# Side-chain replacements in a minibinder against a NusG-like protein

A phenylalanine on a loop of the target, a bacterial NusG-like N-terminal domain-containing protein, marked a nonpolar patch that included a tyrosine and a second phenylalanine. A three-helix minibinder of 76 residues lay across this patch and reached the target's C-terminal tail. All structures and binding effects described here were computed, and confirming them would take experiments.

Target sequence: MNDRKLERLWYVMHTKSRHEKVVNDLLLKKSVETYLPIVTMRSKRRDRKAMIRVPLFPGYLFVKTDLHPNSHLEVVKTAGAVRLIGNKQGPVPVPDETVESLQIMVDSNNPVTTGHRLTSGDKVMVVYGPFAGVVGTFVRYGGKGRVIVNIEALGQYAGVEVSEEDIEIIPKILS

Starting binder sequence: DEEERRQRRFNIFAQEIVARYRFLLSEAETEEEREEIIREAGEDLRELFSIYGIDVDDPEMLERVFELLLLMFESQ

The two are predicted to dock like this:
Amino acid sequence: MNDRKLERLWYVMHTKSRHEKVVNDLLLKKSVETYLPIVTMRSKRRDRKAMIRVPLFPGYLFVKTDLHPNSHLEVVKTAGAVRLIGNKQGPVPVPDETVESLQIMVDSNNPVTTGHRLTSGDKVMVVYGPFAGVVGTFVRYGGKGRVIVNIEALGQYAGVEVSEEDIEIIPKILS
Amino acid sequence: DEEERRQRRFNIFAQEIVARYRFLLSEAETEEEREEIIREAGEDLRELFSIYGIDVDDPEMLERVFELLLLMFESQ
């Protein structure tokens, strides 16, 4: 049988939601080399000491394999695996230096920095609580965060008082 | 599940950044324009990562991550 891809290269594996670790473990049991980047994030304010460990790329991990038909089939038939990411010609490899750089970055990842998380003037969305869904500008006054919403009918602005943990910054590109 | 919601939002924002810059790259005519677009995408990713508490200082790494995300979120 002719195998057009005999070289072992890195590929991106798409997995079912929250199956990244399961797929990673199953592939390792099959002696398939993998890399699942896990980073540490700060949890909610109520449990300030709790750190959570999550996939850097939800629904994805890296698999180092050749694309011999038997190898390809074994990888994609793994429970929770969806496919190797690619185009019409097949899976597209990831450069080795990209995977190596990710490993370095993740190994040196620092704890969540609370400084500069929210600054007055930031465009934000309220994501929890009775004001969930409100979009506006964050303002800090008297040690409390508020989101200023433009009330067009009144030609005025209103502030809703919210906990900073209930707010996410909207990236500039999306505002 | 709060953790799951944060991850979903991160993924949505990442996909939107990728979609915007994929379009800009498709219109770039020079290597200088392409390089500028990739650099800008990297800075947007830096902001996204920072919102979720991941500090990435290396601009070249951010550019590599952007190209990886382009692959992950192919238009289909």
């Amino acid at each position: 049988m002719n195998d057009r891809k005999l070289e072992r290269l890195w590929y991106v594996m798409h997995t079912k939601s929250r199956h990244e670790k399961v797929v990673n473990d199953l592939l390792l049991k099959k002696s398939v080399e993998t890399y699942l980047p896990i980073v540490t994030m700060r949890s909610k304010r109520r449990d300030r000491k709790a750190m959570i460990r999550v996939p850097l790329f939800p629904g994805y991990l890296f698999v180092k394999t050749d694309l011999h038909p038997n190898s390809h089939l074994e990888v994609v038939k793994t429970a929770g695996a969806v496919r190797l990411i690619g185009n019409k010609q097949g899976p597209v490899p990831v450069p080795d230096e990209t995977v190596e750089s990710l490993q370095i970055m993740v190994d040196s990842n620092n704890p969540v920095t609370t400084g500069h998380r929210l600054t007055s003037g930031d465009k934000v969305m309220v994501v929890y609580g009775p004001f969930a869904g409100v979009v506006g500008t964050f303002v800090r006054y008297g040690g409390k965060g508020r989101v200023i919403v433009n009330i067009e009918a009144l030609g005025q602005y209103a502030g809703v008082e919210v906990s900073e943990e209930d707010i996410e910054i909207i990236p500039k590109i999306l505002s | 599940d709060e953790e799951e919601r944060r991850q979903r939002r991160f993924n949505i924002f990442a996909q939107e950044i990728v979609a915007r810059y994929r379009f800009l790259l498709s219109e770039a005519e020079t290597e200088e324009e392409r390089e500028e677009i990739i650099r800008e995408a990297g800075e947007d990713l830096r902001e996204l990562f920072s919102i979720y508490g991941i500090d990435v200082d290396d601009p070249e790494m951010l550019e590599r991550v952007f190209e990886l995300l382009l692959l992950m979120f192919e238009s289909q």

Each design was made from, and compared with, the best one so far, called the working design.

Design 1. Glu3Tyr left predicted binding about the same. Near the binder's N-terminus, the glutamate had rested against target Ile52 and Val54. The tyrosine kept Val54 and exchanged Ile52 for Arg18, apparently an even trade, and was not kept.

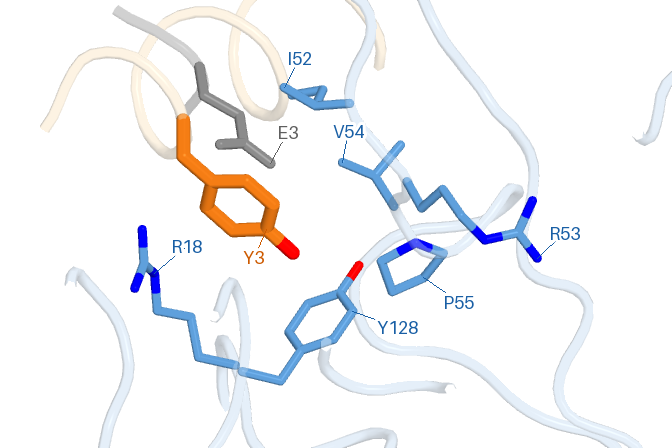
Glu3Tyr beside target Arg18, Ile52 and Val54, with the old side chain gray, the new one orange and target residues blue. In every panel, a dashed line is a polar contact in that particular model; the description keeps to bonds found in a majority of the models.

Design 2. Arg8Gln, Ile54Gly, Arg64Ala and Glu74Ala together gave a far poorer predicted binder, which could not be placed reliably and was discarded. Binder Ile54, in a loop, had touched target Val39, and binder Arg64, in helix 3, had lain against target Glu97 and Thr98. The other two had no steady contacts. Lost packing was a plausible cause, though no replacement was isolated.

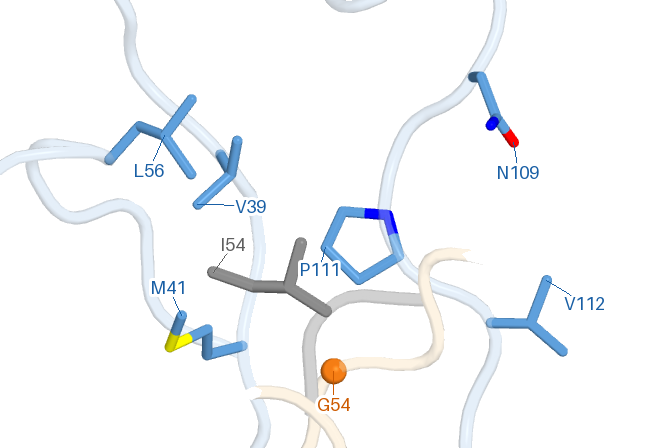
Ile54Gly near target Val39, Met41 and Leu56.

Design 3. With Arg64Lys, Val65Trp and Met72Pro, the binder scored far below the working design, with no dependable binding position. Binder Met72 had nestled among target Val12, Phe57, Tyr60 and Phe62, the aromatic patch. Proline may have removed that packing and distorted helix 3, while tryptophan may have crowded target Phe57 and Leu102. All three replacements were dropped.

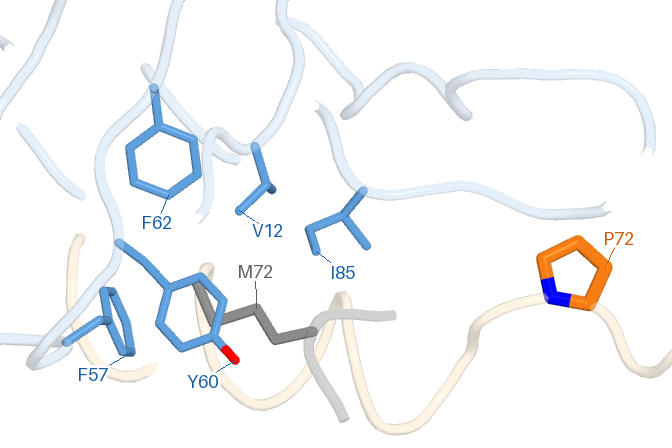
Met72Pro overlaid on the working design's pose, with target Val12, Phe57, Tyr60 and Phe62.

Design 4. Asp57Thr was expected to enhance affinity and entered the working design. Neither side chain at this loop position contacted the target steadily. Binder Glu2 gained packing against target Arg45, but the contacts did not clearly explain the improvement.

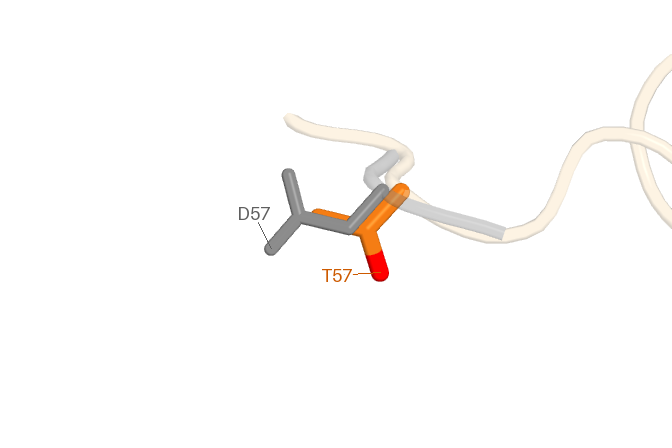
Asp57Thr, with no target residue near enough to draw.

Design 5. Phe49Trp scored about level with the working design. In helix 2, the phenylalanine had only grazed target Leu56 and Met105, whereas the larger ring settled against Leu56. Hydrogen bonds appeared elsewhere, but binder Gln7 lost contact with target Pro58. These changes may have cancelled out, and phenylalanine stayed.

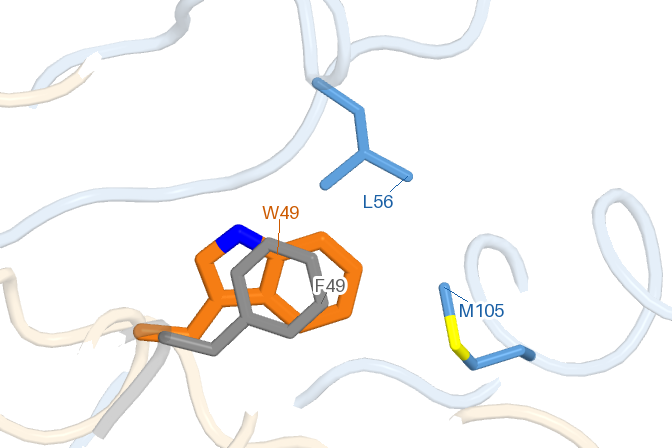
Phe49Trp beside target Leu56 and Met105.

Design 6. Glu2Leu made little difference to predicted affinity and was set aside. The glutamate had formed a salt bridge with target Arg45 and packed against both it and Tyr128. Leucine retained only the Arg45 packing, suggesting that this charge pair added little, as is common for exposed salt bridges.

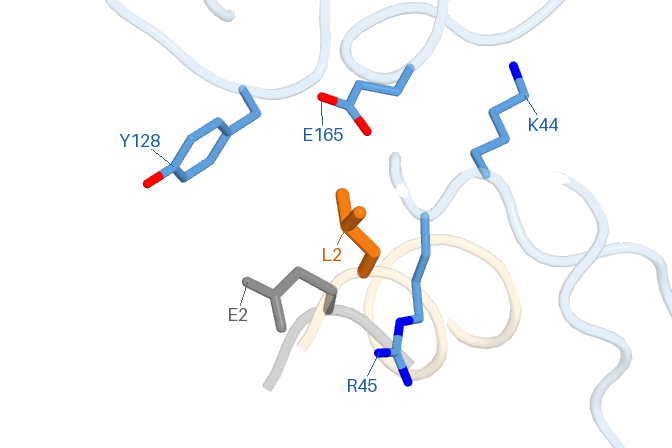
Glu2Leu near target Arg45 and Tyr128.

Design 7. Leu71Ala made the design far less likely to bind, by the model, and was rejected. From helix 3, the leucine had reached target Ile85 and Val92, and without it no reliable complex emerged. Alanine favors helices, so the likelier problem was a methyl group too short to cover these nonpolar neighbors.

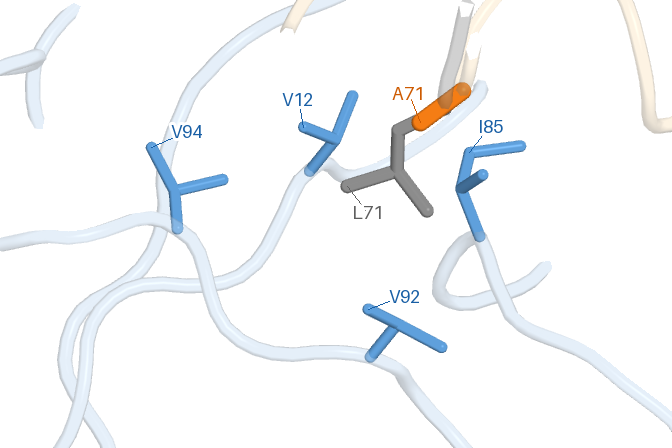
Leu71Ala with target Ile85, Val92 and Val94.

Design 8. The Phe49Gln variant was expected to be a much weaker binder and was not kept. Its position on the target was uncertain, although the original ring had only brushed target Leu56 and Met105. Since tryptophan had been tolerated, this position probably needed nonpolar bulk, perhaps partly to support the binder's own fold.

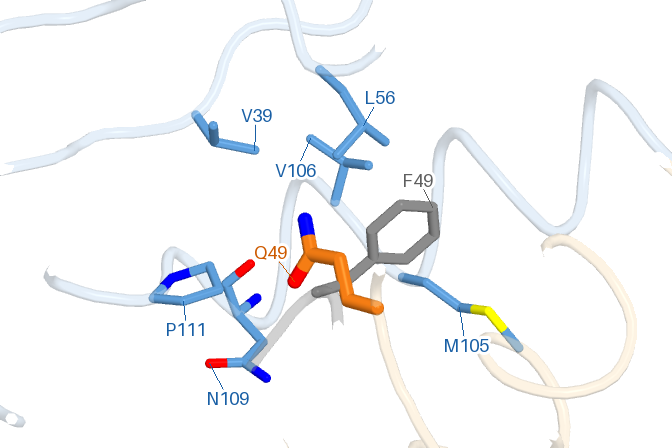
Phe49Gln near target Leu56, Met105 and Asn109.

Design 9. Combining Tyr52Phe, Met61Gly, Met72Ile and Phe73Gln was expected to reduce affinity sharply, and yielded no trustworthy complex. The set removed the binder Tyr52 hydroxyl, which could hydrogen-bond to target Glu168, and the binder Met61 side chain that lay on target Ser101, Ile104 and Met105. It also put a branched residue against the aromatic patch and replaced a ring near target Tyr60. Any of these might have contributed, and none was retained.

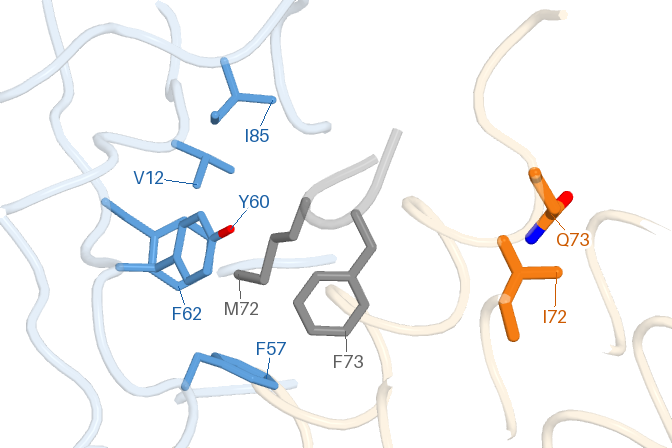
Met72Ile and Phe73Gln overlaid on the working design's pose, near target Phe57, Tyr60 and Phe62.

Design 10. Leu69Asp produced a far poorer predicted binder, with no convincing placement, and was abandoned. The leucine, in helix 3, had rested on target Phe57. Aspartate is short, charged and costly to remove from water, which probably made it a poor partner for that ring.

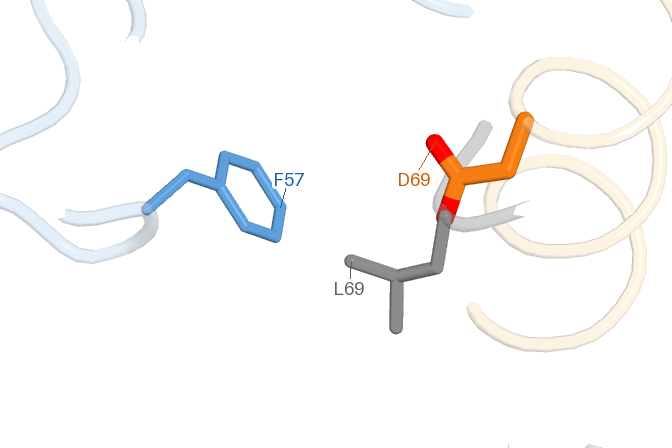
Leu69Asp overlaid on the working design's pose, beside target Phe57.

Design 11. Glu2Arg was about as likely to bind as the working design, by the model, so glutamate remained. Arginine exchanged the salt bridge to target Arg45 for one to target Asp166 and made a backbone hydrogen bond with target Tyr128. With partners of both charges nearby, this position seemed undemanding.

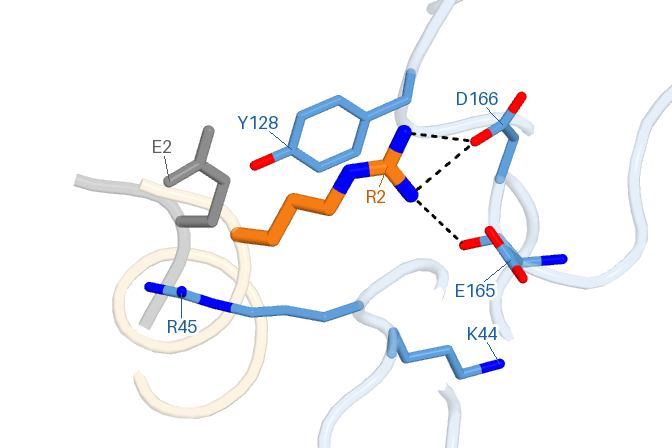
Glu2Arg among target Arg45, Tyr128 and Asp166.

Design 12. Pro59Ile, Met61Ala and Ser75Asp together gave a far better predicted binder, which became the working design. Binder position 59 had no steady target contact before or after, though removing proline may have steadied helix 3. Alanine gave up the methionine's packing and only skimmed target Ser101. The new aspartate formed a salt bridge with target Arg83, and binder Glu47 gained one with target Lys172. Credit could not be assigned to any single replacement.

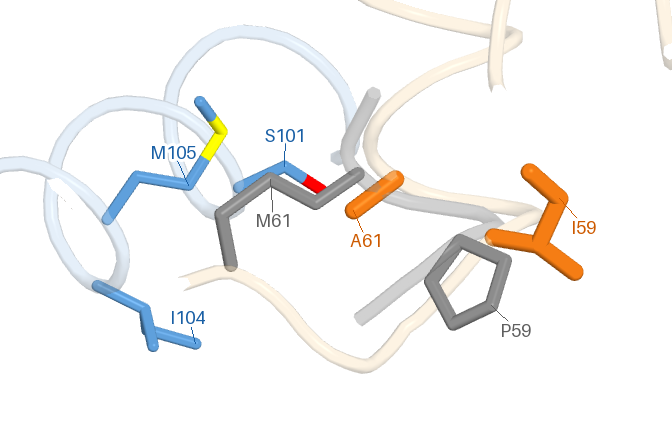
Met61Ala and Pro59Ile with target Ser101, Ile104 and Met105.

Design 13. The combination of Gln7Met, Phe13Tyr, Arg64Ile and Leu68Lys scored far below the working design and was dropped, having no reliable placement. Binder Leu68 had sat among target Phe62, Val94, Thr98 and Leu102, a largely nonpolar setting likely to resist lysine. Hydrogen bonds from binder Gln7 to the target Pro55 backbone and from binder Arg64 to target Ser101 were also at stake, as was binder Phe13's fit against the target's tail. These effects could not be separated.

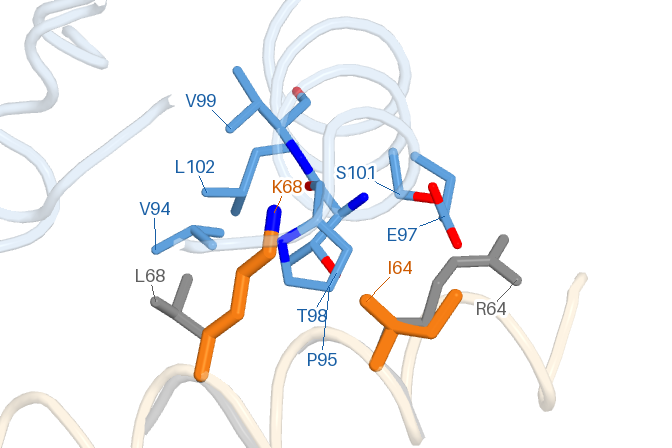
Leu68Lys and Arg64Ile overlaid on the working design's pose, near target Val94, Thr98, Ser101 and Leu102.

Design 14. With Glu4Tyr, Glu47Gln, Leu68Met and Asp75Leu, the design was expected to be a stronger binder, and all four were adopted. Binder Tyr4 lay against target Ile52 and Val54, whereas the glutamate had merely grazed target Arg18. Binder Met68 stayed in the nonpolar pocket, trading target Leu102 for Phe57. Binder Gln47 kept a hydrogen bond to the backbone of target Lys172, but the salt bridges to target Lys172 and Arg83 disappeared. New packing may have outweighed those losses, though no replacement was tested alone.

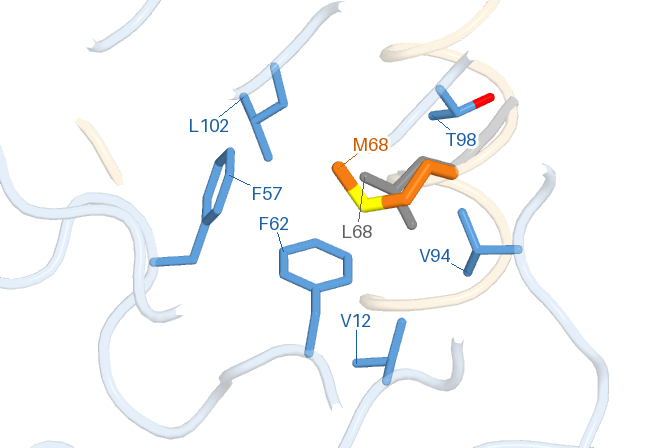
Leu68Met among target Phe57, Phe62, Val94, Thr98 and Leu102.

Design 15. Predicted affinity hardly moved with Ile51Pro, which was not carried forward. The isoleucine, late in helix 2, had contacted target Ile169 and Pro171, while proline only brushed target Val112. The contacts did not readily explain this tolerance, although proline may disturb less near a helix end.

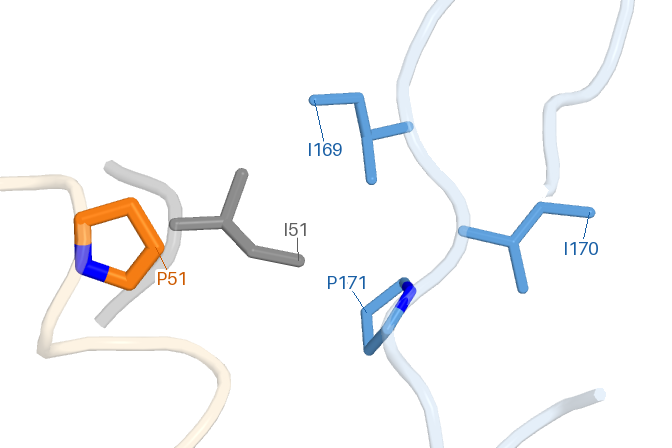
Ile51Pro beside target Ile169, Ile170 and Pro171.

Design 16. Glu2Gln, Glu3Ser and Leu69Ile were together expected to reduce affinity greatly and were rejected. Binder Gln2 lacked the glutamate's bonds to target Arg45. Binder Ser3 leaned on target Ile52, while binder Tyr4 lost both that residue and Val54. Binder Ile69 still met target Phe57, though its branching may have suited the helix less. Because positions 2 and 3 had tolerated other replacements, suspicion fell on position 69, without proof.

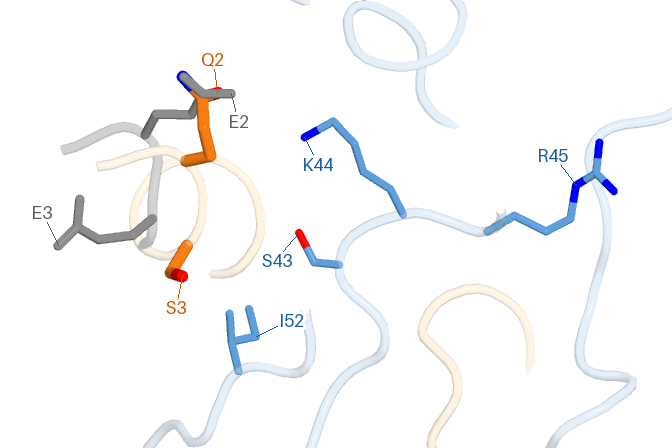
Glu3Ser and Glu2Gln near target Lys44, Arg45 and Ile52.

Design 14 was the best overall, and a far better predicted binder than the start. It carried Glu4Tyr, Glu47Gln, Asp57Thr, Pro59Ile, Met61Ala, Leu68Met and Ser75Leu.

Final binder sequence: DEEYRRQRRFNIFAQEIVARYRFLLSEAETEEEREEIIREAGEDLRQLFSIYGIDVTDIEALERVFEMLLLMFELQ

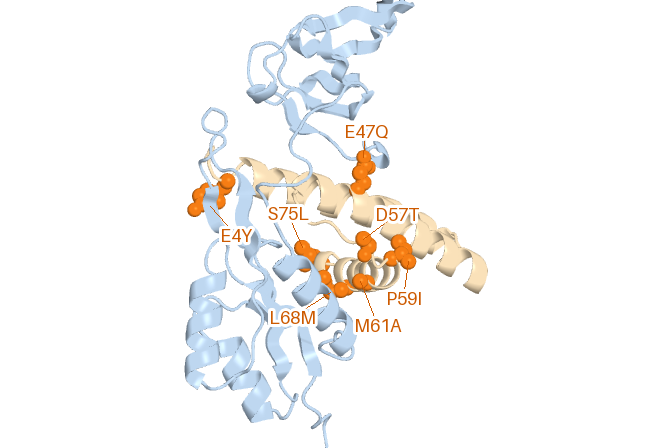
The final complex, with the target pale blue, the binder pale orange and side chains that differ from the start as orange spheres.

The predictions favored a nonpolar face on helix 3 against the target's aromatic patch: binder Leu69 on target Phe57, binder Leu71 on target Ile85 and Val92, and, on evidence from combined replacements, leucine or methionine at binder position 68 and methionine at 72. Binder position 49 was best served by an aromatic ring. Binder Phe13 and Ile17 covered the target's tail around Pro171 and Leu174, though neither was tested alone. Threonine was preferred to aspartate at binder position 57, while positions 2, 3 and 51 tolerated the single replacements tried, and several salt bridges appeared dispensable. The clearest things to avoid, by the model, were a negative charge at binder position 69, a short side chain at 71 and a polar amide at 49.